# Reading the interface of a minibinder for a HEPN domain protein

The target is the SAV-6107-like HEPN domain-containing protein from Pseudonocardia sp. 73-21.

Target sequence: MVMGTPLSATSQRRIRVLLVRQDLELLAADLLRAAEGGVAADRTHAYIRSRLLLVAAGASGEEWLQLRNVARRAGTVYRETSDVLHSNRAFGDVPEVLVTEWEEVVATLRAAVAEKLQPMSAEGIEQ

Starting minibinder sequence: MKKEEEIKELAKQSPIFKFIFEIVKKDDEESKEQARILLDDLREIYPGDSEMEAKADFIDDLLE

This is the structural model for those sequences.
Amino acid sequence: MVMGTPLSATSQRRIRVLLVRQDLELLAADLLRAAEGGVAADRTHAYIRSRLLLVAAGASGEEWLQLRNVARRAGTVYRETSDVLHSNRAFGDVPEVLVTEWEEVVATLRAAVAEKLQPMSAEGIEQ
Amino acid sequence: MKKEEEIKELAKQSPIFKFIFEIVKKDDEESKEQARILLDDLREIYPGDSEMEAKADFIDDLLE
Repeated sequence: MVMGTPLSATSQRRIRVLLVRQDLELLAADLLRAAEGGVAADRTHAYIRSRLLLVAAGASGEEWLQLRNVARRAGTVYRETSDVLHSNRAFGDVPEVLVTEWEEVVATLRAAVAEKLQPMSAEGIEQ
Repeated sequence: MKKEEEIKELAKQSPIFKFIFEIVKKDDEESKEQARILLDDLREIYPGDSEMEAKADFIDDLLE
């Protein structure tokens, strides 16, 4: 036990897992808001994983498939982190490499969402 | 009987189904494949969710 002690590697990894989930929830909310024109934002967490698939909206061909695959991988991360948070044993055993991989998936999705929501793309000039 | 109204109601309630319906409207082979992939994705994401499975089955019937 360390000082108000969240300095253990296990405690630090727990915080990073919570941040991964928060990031995914925020990205899903951004995608939902864009899809609904900012009119209504249903923040029910039960649909986070399917909302991530909205990143592929408007894409075609290989880009569509790549975006769908990123969204599915991110959805799997959301499920895996939920399993960790609800398990009394798995949380203490989460390897550093796995948390790092989850963070990399979030970064990949964030870049895709940022590109999708650029103002130039919002002028919708392409086919 | 009122499939068009059911489609509109589902799309209002669910942005992912709205997205799928927009794909289905294109009515070409790539679009049908994309829709099937997304419906299978939803079934895998929400296993045992009978409401989600019923909605996915409804759209599968439209693809035939």

Every structure here, and every verdict on whether binding rises or falls, comes from computation rather than measurement.

## Helices 2 and 3 of the binder

Would we improve the starting binder by changing phenylalanine 19 to valine, leucine 42 to phenylalanine and glutamate 44 to isoleucine? No, a large setback is predicted. Originally, Phe19 rests on the target's Leu54, Ala56 and Ala57, Leu42 meets its Ser50, and Glu44 forms a salt bridge with its Arg72. The mutant cannot be placed reliably, so lost packing, crowding and lost charge are only possible causes.

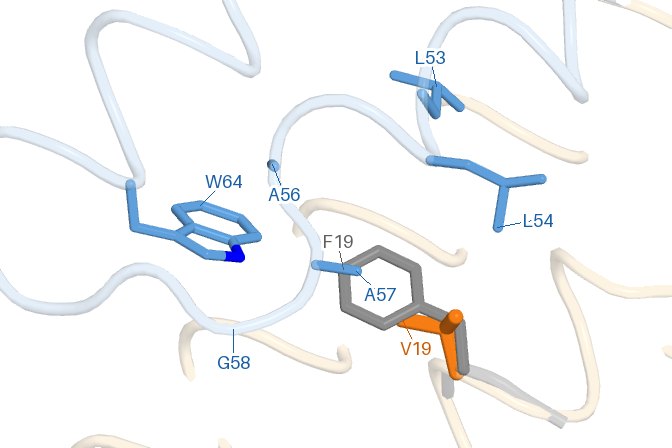
Phenylalanine 19 to valine, overlaid on the earlier pose, with the old side chain gray, the new one orange, and target residues including Leu54 and Ala57 blue. In every panel, a dashed line is a polar contact in that particular model; some don't hold up in repeat predictions, and the text doesn't count them.

Should we worry about changing proline 15 to aspartate and glutamine 34 to glycine? Yes, binding is predicted to worsen greatly, with no dependable pose. Pro15 lies against the target's Leu32 and Glu36, where an aspartate might be repelled. Gln34 covers target Trp64, and glycine would remove that cover while possibly loosening helix 3.

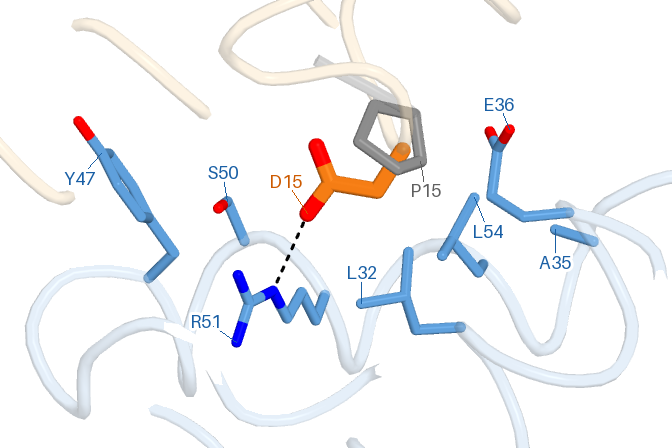
Proline 15 to aspartate, beside target Leu32 and Glu36.

Does binding go down after changing isoleucine 16 to alanine, glutamine 34 to tyrosine and glutamate 44 to glutamine? Yes, predicted binding falls, and the binder sits differently. Its residue 16 moves from target Leu53 to Ala35 and Glu36, residue 34 from target Trp64 to Arg49, Ser50 and Leu53, and residue 44 from target Arg72 to Tyr47. The new contacts apparently do not repay the old, and the starting design remains the running best.

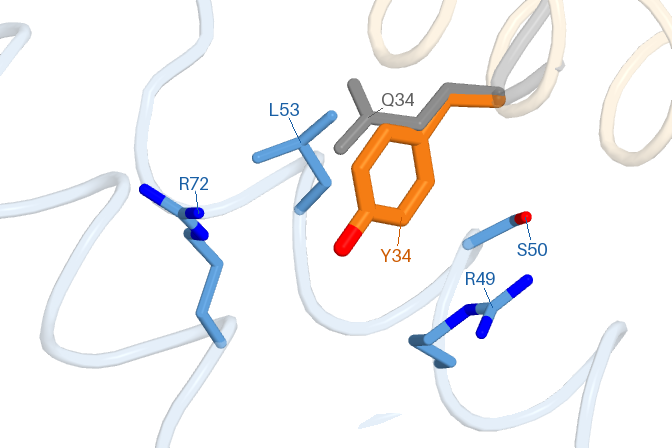
Glutamine 34 to tyrosine near target Arg49, Ser50 and Leu53, with the old binder overlaid on the mutant's pose.

## The loop at binder position 46 and the nearby helices

Does changing isoleucine 37 to leucine, tyrosine 46 to phenylalanine and alanine 54 to serine help or hurt? It helps predicted binding, and all three substitutions enter the running best. Leu37 keeps the contacts with target Trp64 and Arg68. Phe46 gives up tyrosine's hydrogen bonds to target Ala46 and Ser50, but nestles against both and Tyr47. Binder residue 54 has no lasting target contact either way. Since Asp41 now also touches target Leu53, and Ile45 target Ala46, closer packing may explain the gain.

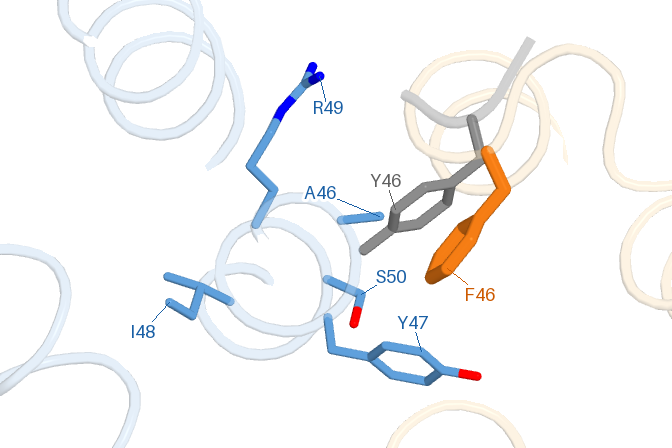
Tyrosine 46 to phenylalanine, among target Ala46, Tyr47 and Ser50.

If we change isoleucine 23 to leucine and phenylalanine 46 to isoleucine, should the binder improve? No, expect a steep decline. Ile23 reaches target Trp64, whereas Leu23 makes no consistent contact. Ile46 keeps target Tyr47 but trades Ala46 and Ser50 for Thr44. Both substitutions preserve hydrophobicity, which suggests that shape matters at one or both sites.

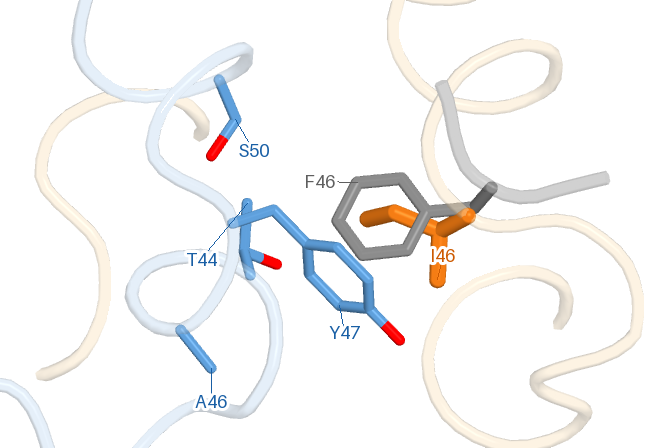
Phenylalanine 46 to isoleucine, with target Thr44, Ala46, Tyr47 and Ser50.

What does changing glutamine 34 to glutamate and glutamate 44 to lysine do to affinity? It sharply lowers the predicted affinity. Residue 34 leaves target Trp64 to form salt bridges with Arg49 and Arg72, while residue 44 abandons target Arg72 for Tyr47. Relocating the negative charge seems to drag the binder into a shifted pose, so new salt bridges need not mean progress.

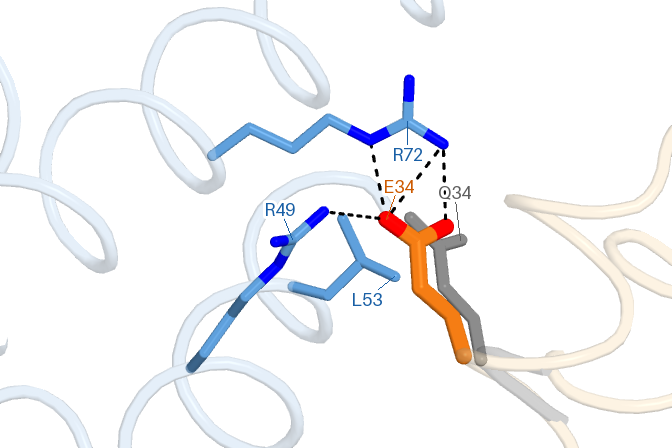
Glutamine 34 to glutamate near target Arg49, Leu53 and Arg72, with the old binder overlaid on the mutant's pose.

## Around the target's Leu53

Would the running best gain from changing isoleucine 16 to arginine, aspartate 41 to glutamate and phenylalanine 46 to tryptophan? No, the prediction is a severe setback. Ile16 and Asp41 both touch target Leu53, and Asp41 also pairs with the target's Arg68 and Arg72. A charge beside that leucine, a longer acid or a larger loop ring could each disturb the fit, but the mutant's placement is too uncertain to tell.

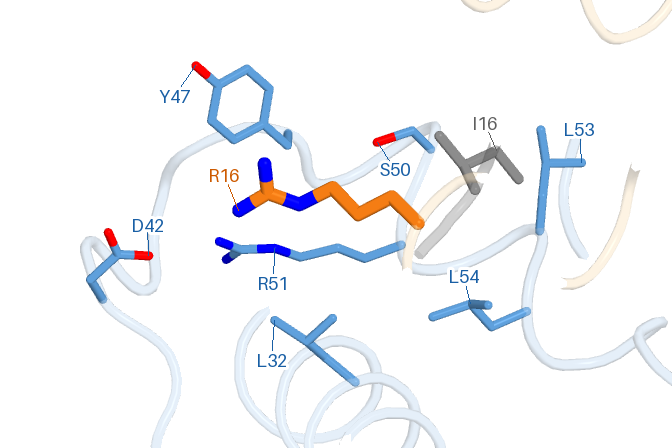
Isoleucine 16 to arginine, near target Ser50, Leu53 and Leu54.

Is there cause for concern in changing isoleucine 16 to tryptophan, glutamate 30 to glutamine and leucine 38 to lysine? Yes, binding is predicted to be much weaker, and no trustworthy pose emerges. Glu30 only grazes target Gly61, so suspicion falls on the others. Trp16 may crowd target Leu53, and Lys38 would put a charge where leucine meets the target's hydrophobic Leu53 and Trp64.

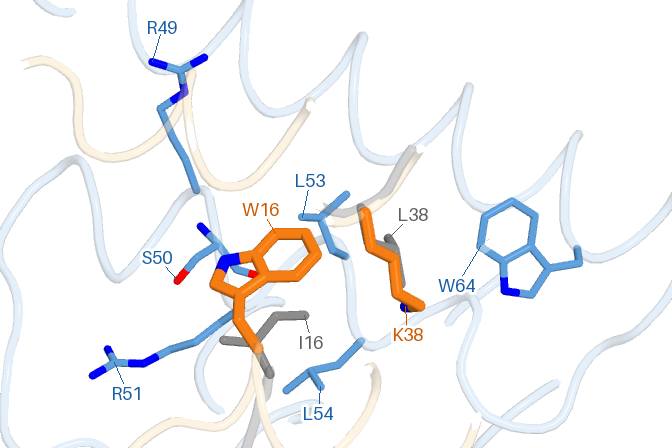
Isoleucine 16 to tryptophan and leucine 38 to lysine, overlaid on the earlier pose near target Leu53 and Trp64.

Does binding drop with glutamine 34 to tyrosine, aspartate 41 to tryptophan and phenylalanine 46 to tyrosine? Yes, computed binding drops a long way, leaving no clear arrangement to inspect. Tryptophan cannot replace the salt bridges from Asp41 to target Arg68 and Arg72. That is a plausible cause, though either tyrosine may contribute.

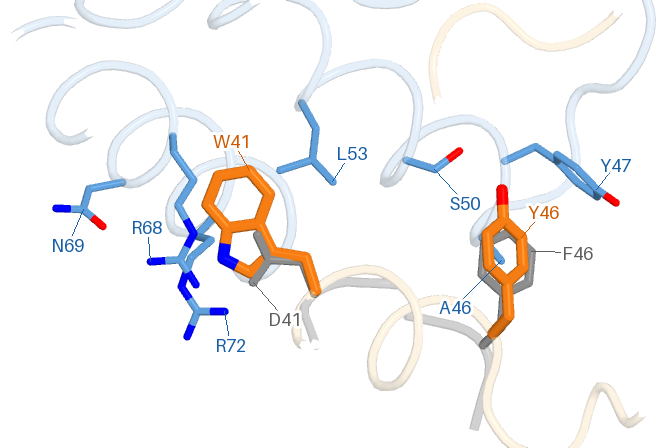
Aspartate 41 to tryptophan and phenylalanine 46 to tyrosine, overlaid on the earlier pose near target Ser50, Arg68 and Arg72.

## The surface from target Leu32 to Trp64

Is it helpful or harmful to change lysine 18 to histidine, phenylalanine 19 to leucine and glutamate 30 to leucine? It harms predicted binding. Leu19 retains target Leu54 and Ala57 but misses Ala56, while binder residues 18 and 30 lose their faint contacts with target Ala35 and Gly61. An aromatic ring at 19 may cover this patch better.

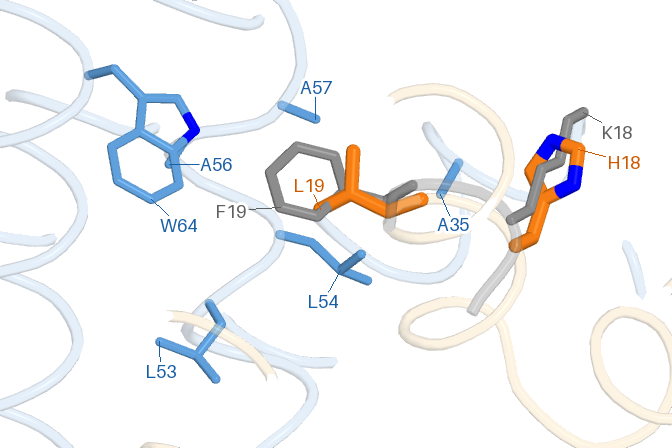
Phenylalanine 19 to leucine and lysine 18 to histidine, with target Ala35, Leu54, Ala56 and Ala57.

Should we expect improvement from proline 15 to alanine and phenylalanine 19 to tyrosine? Yes, improvement is expected, and this mutant becomes the running best. Tyr19 keeps a ring against target Leu54 and Ala57 and, though it loses Ala56, adds a hydrogen bond to target Trp64. Ala15 retains target Glu36 but releases Leu32, and some packing by the binder's Ile16 and Ile45 also goes. The hydrogen bond may outweigh these losses, although neither substitution is tested alone.

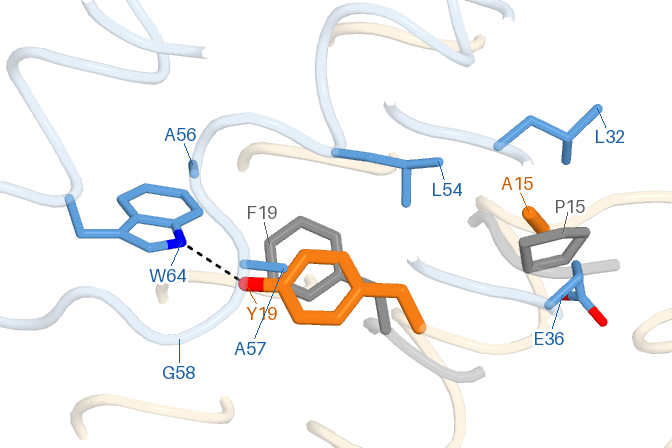
Phenylalanine 19 to tyrosine and proline 15 to alanine, with target Glu36, Leu54, Ala57 and Trp64.

Would swapping in leucine 38 to glutamine, glutamate 44 to arginine and methionine 52 to phenylalanine advance the design? No, a major setback is predicted, without a credible pose. Gln38 would bring a polar group to target Leu53 and Trp64, and Arg44 could repel target Arg72, the glutamate's partner. The binder's Met52 has no regular target contact, so contacts say little about its replacement.

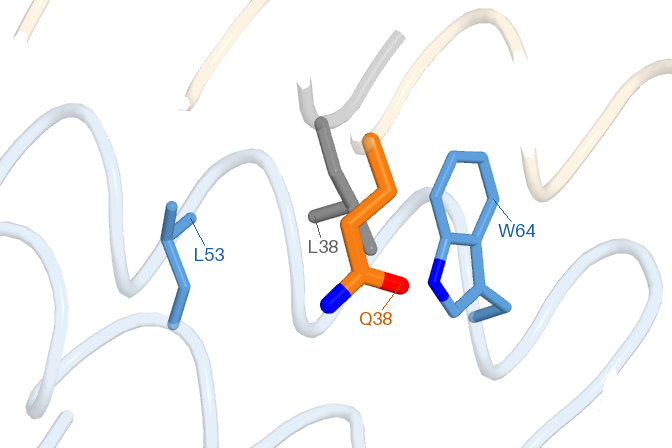
Leucine 38 to glutamine, beside target Leu53 and Trp64.

Do alanine 15 to methionine and phenylalanine 46 to tyrosine help or hurt? They are predicted to hurt. Met15 adds target Leu32, Ala35 and Leu54 to its contact with Glu36. Tyr46 restores hydrogen bonds to target Ala46 and Ser50 but leaves Tyr47. These mostly richer contacts do not explain the decline.

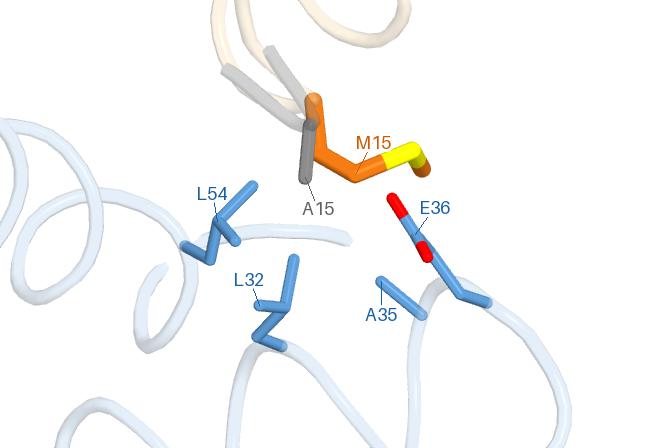
Alanine 15 to methionine, among target Leu32, Ala35, Glu36 and Leu54.

Need we worry about leucine 38 to tyrosine and isoleucine 45 to leucine? Yes, modelled binding becomes far worse. Tyr38 stays on target Leu53 and Trp64 and hydrogen-bonds to the latter, while the binder's Tyr19 loses its own bond to that tryptophan and its contact with target Leu54. The tyrosines may be competing. Leu45 could also contribute, since it keeps target Arg49 but exchanges Ser50 for Leu53.

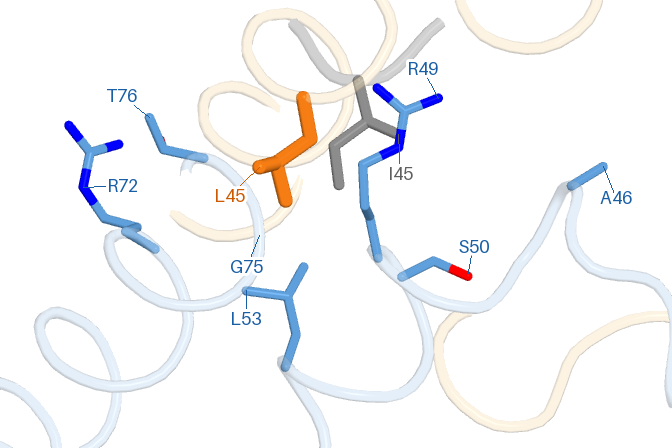
Isoleucine 45 to leucine, near target Arg49, Ser50 and Leu53.

If we introduce alanine 15 to valine and leucine 38 to tryptophan, should binding improve? No, expect a decline. Val15 spreads beyond target Glu36 to Leu32, Ala35 and Leu54, and Trp38 reaches beyond target Leu53 and Trp64 to Ala56 and Ala57. Yet Tyr19 again loses its hydrogen bond to target Trp64, suggesting that a ring at binder position 38 disrupts it.

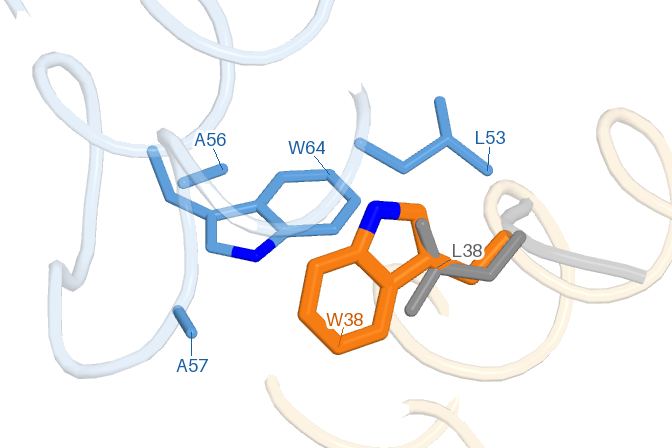
Leucine 38 to tryptophan, with target Leu53, Ala56, Ala57 and Trp64.

## The target's Ala59 loop and the arginines beyond

What happens to affinity with alanine 11 to lysine, lysine 25 to glutamate and glutamine 34 to lysine? Predicted affinity rises, and all three join the running best. Lys34 still lies against target Trp64 and adds a hydrogen bond to the backbone of target Ala59, a fitting job for a long chain tipped with an amine. The binder's Ser14 and Ile16 also pick up target Tyr47 and Leu53, respectively. Binder residues 11 and 25 make no persistent target contact before or after, but may contribute indirectly.

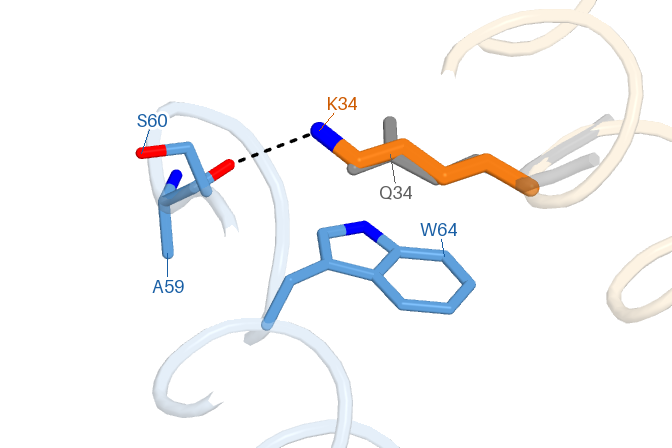
Glutamine 34 to lysine, beside target Ala59, Ser60 and Trp64.

Does binding fall after aspartate 41 to glutamate and isoleucine 45 to valine? Yes, predicted binding falls steeply. Glu41 keeps the salt bridge to target Arg72 but loses Arg68, and Val45 keeps target Arg49 but loses Ser50. The binder's Glu30, Leu37 and Glu44 also lose their links to target Gly61, Arg68 and Arg72, respectively. Side-chain length seems to matter even when the chemistry is preserved.

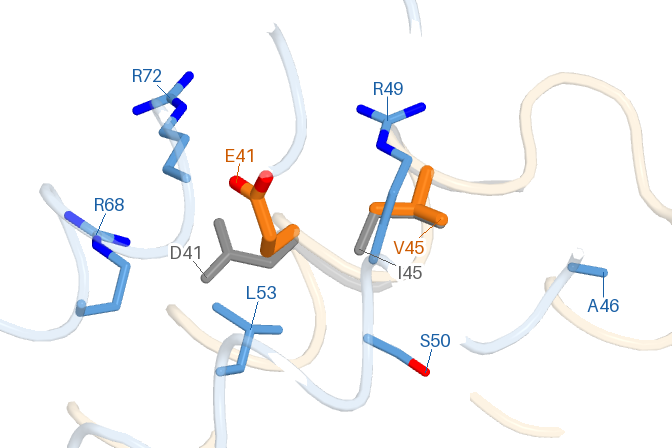
Aspartate 41 to glutamate and isoleucine 45 to valine, with target Arg49, Ser50, Arg68 and Arg72.

How does affinity respond to glutamate 30 to threonine, aspartate 41 to tryptophan and glutamate 44 to lysine? It is predicted to be far lower, and the pose is unresolved. In the running best, Glu30 hydrogen-bonds to the backbone of target Gly61, Asp41 pairs with target Arg68 and Arg72, and Glu44 shares that Arg72. Removing these acids probably leaves the arginines without partners.

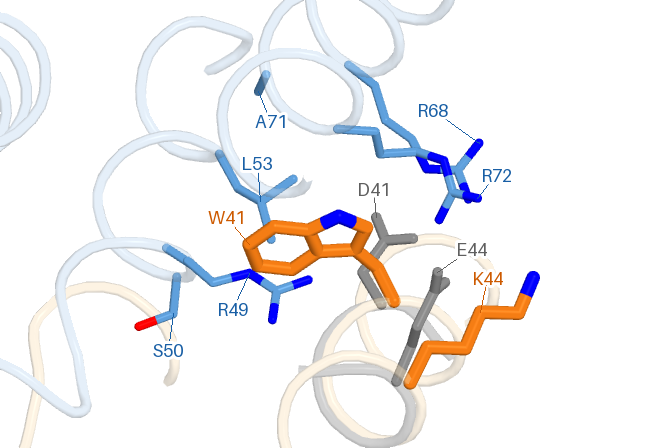
Aspartate 41 to tryptophan and glutamate 44 to lysine, overlaid on the earlier pose near target Arg68 and Arg72.

## The interface as a whole

The best design overall carries Lys11, Ala15, Tyr19, Glu25, Lys34, Leu37, Phe46 and Ser54. It is predicted to bind far better than the start, through a confidently modelled interface.

Final sequence: MKKEEEIKELKKQSAIFKYIFEIVEKDDEESKEKARLLLDDLREIFPGDSEMESKADFIDDLLE

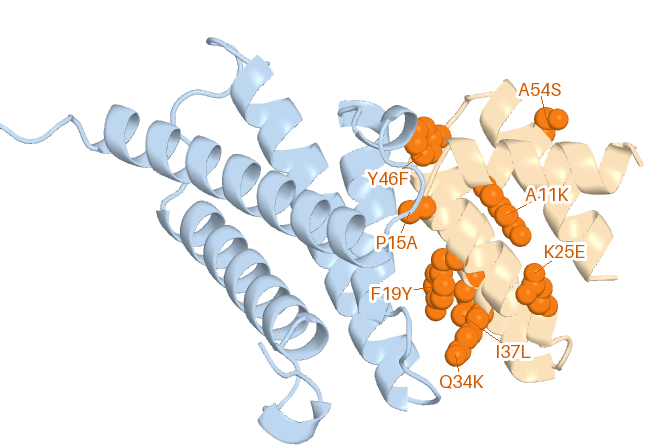
The final complex, with the target pale blue, the binder pale orange and the side chains that differ from the start as orange spheres.

Because the substitutions come in groups, preferences at single positions are inferences. The predictions favor medium-sized aliphatic side chains, the binder's Ile16, Leu37 and Leu38, around target Leu53 and Trp64, with Ile45 against target Arg49 and Ser50. They favor two binder acids, the short Asp41 and the longer Glu44, facing the target's Arg68 and Arg72 patch. They also favor residues that both pack and hydrogen-bond, with Tyr19 bonding to target Trp64 and Lys34 to target Ala59, while Glu30 holds the same target loop at Gly61. A small alanine at binder position 15 and phenylalanine at 46 complete the favored set.

The predictions argue against removing either acid at binder positions 41 and 44, lengthening residue 41, putting polar or aromatic side chains at 38, or giving up the ring at 19. They also caution against adding bulk simply to touch more of the target.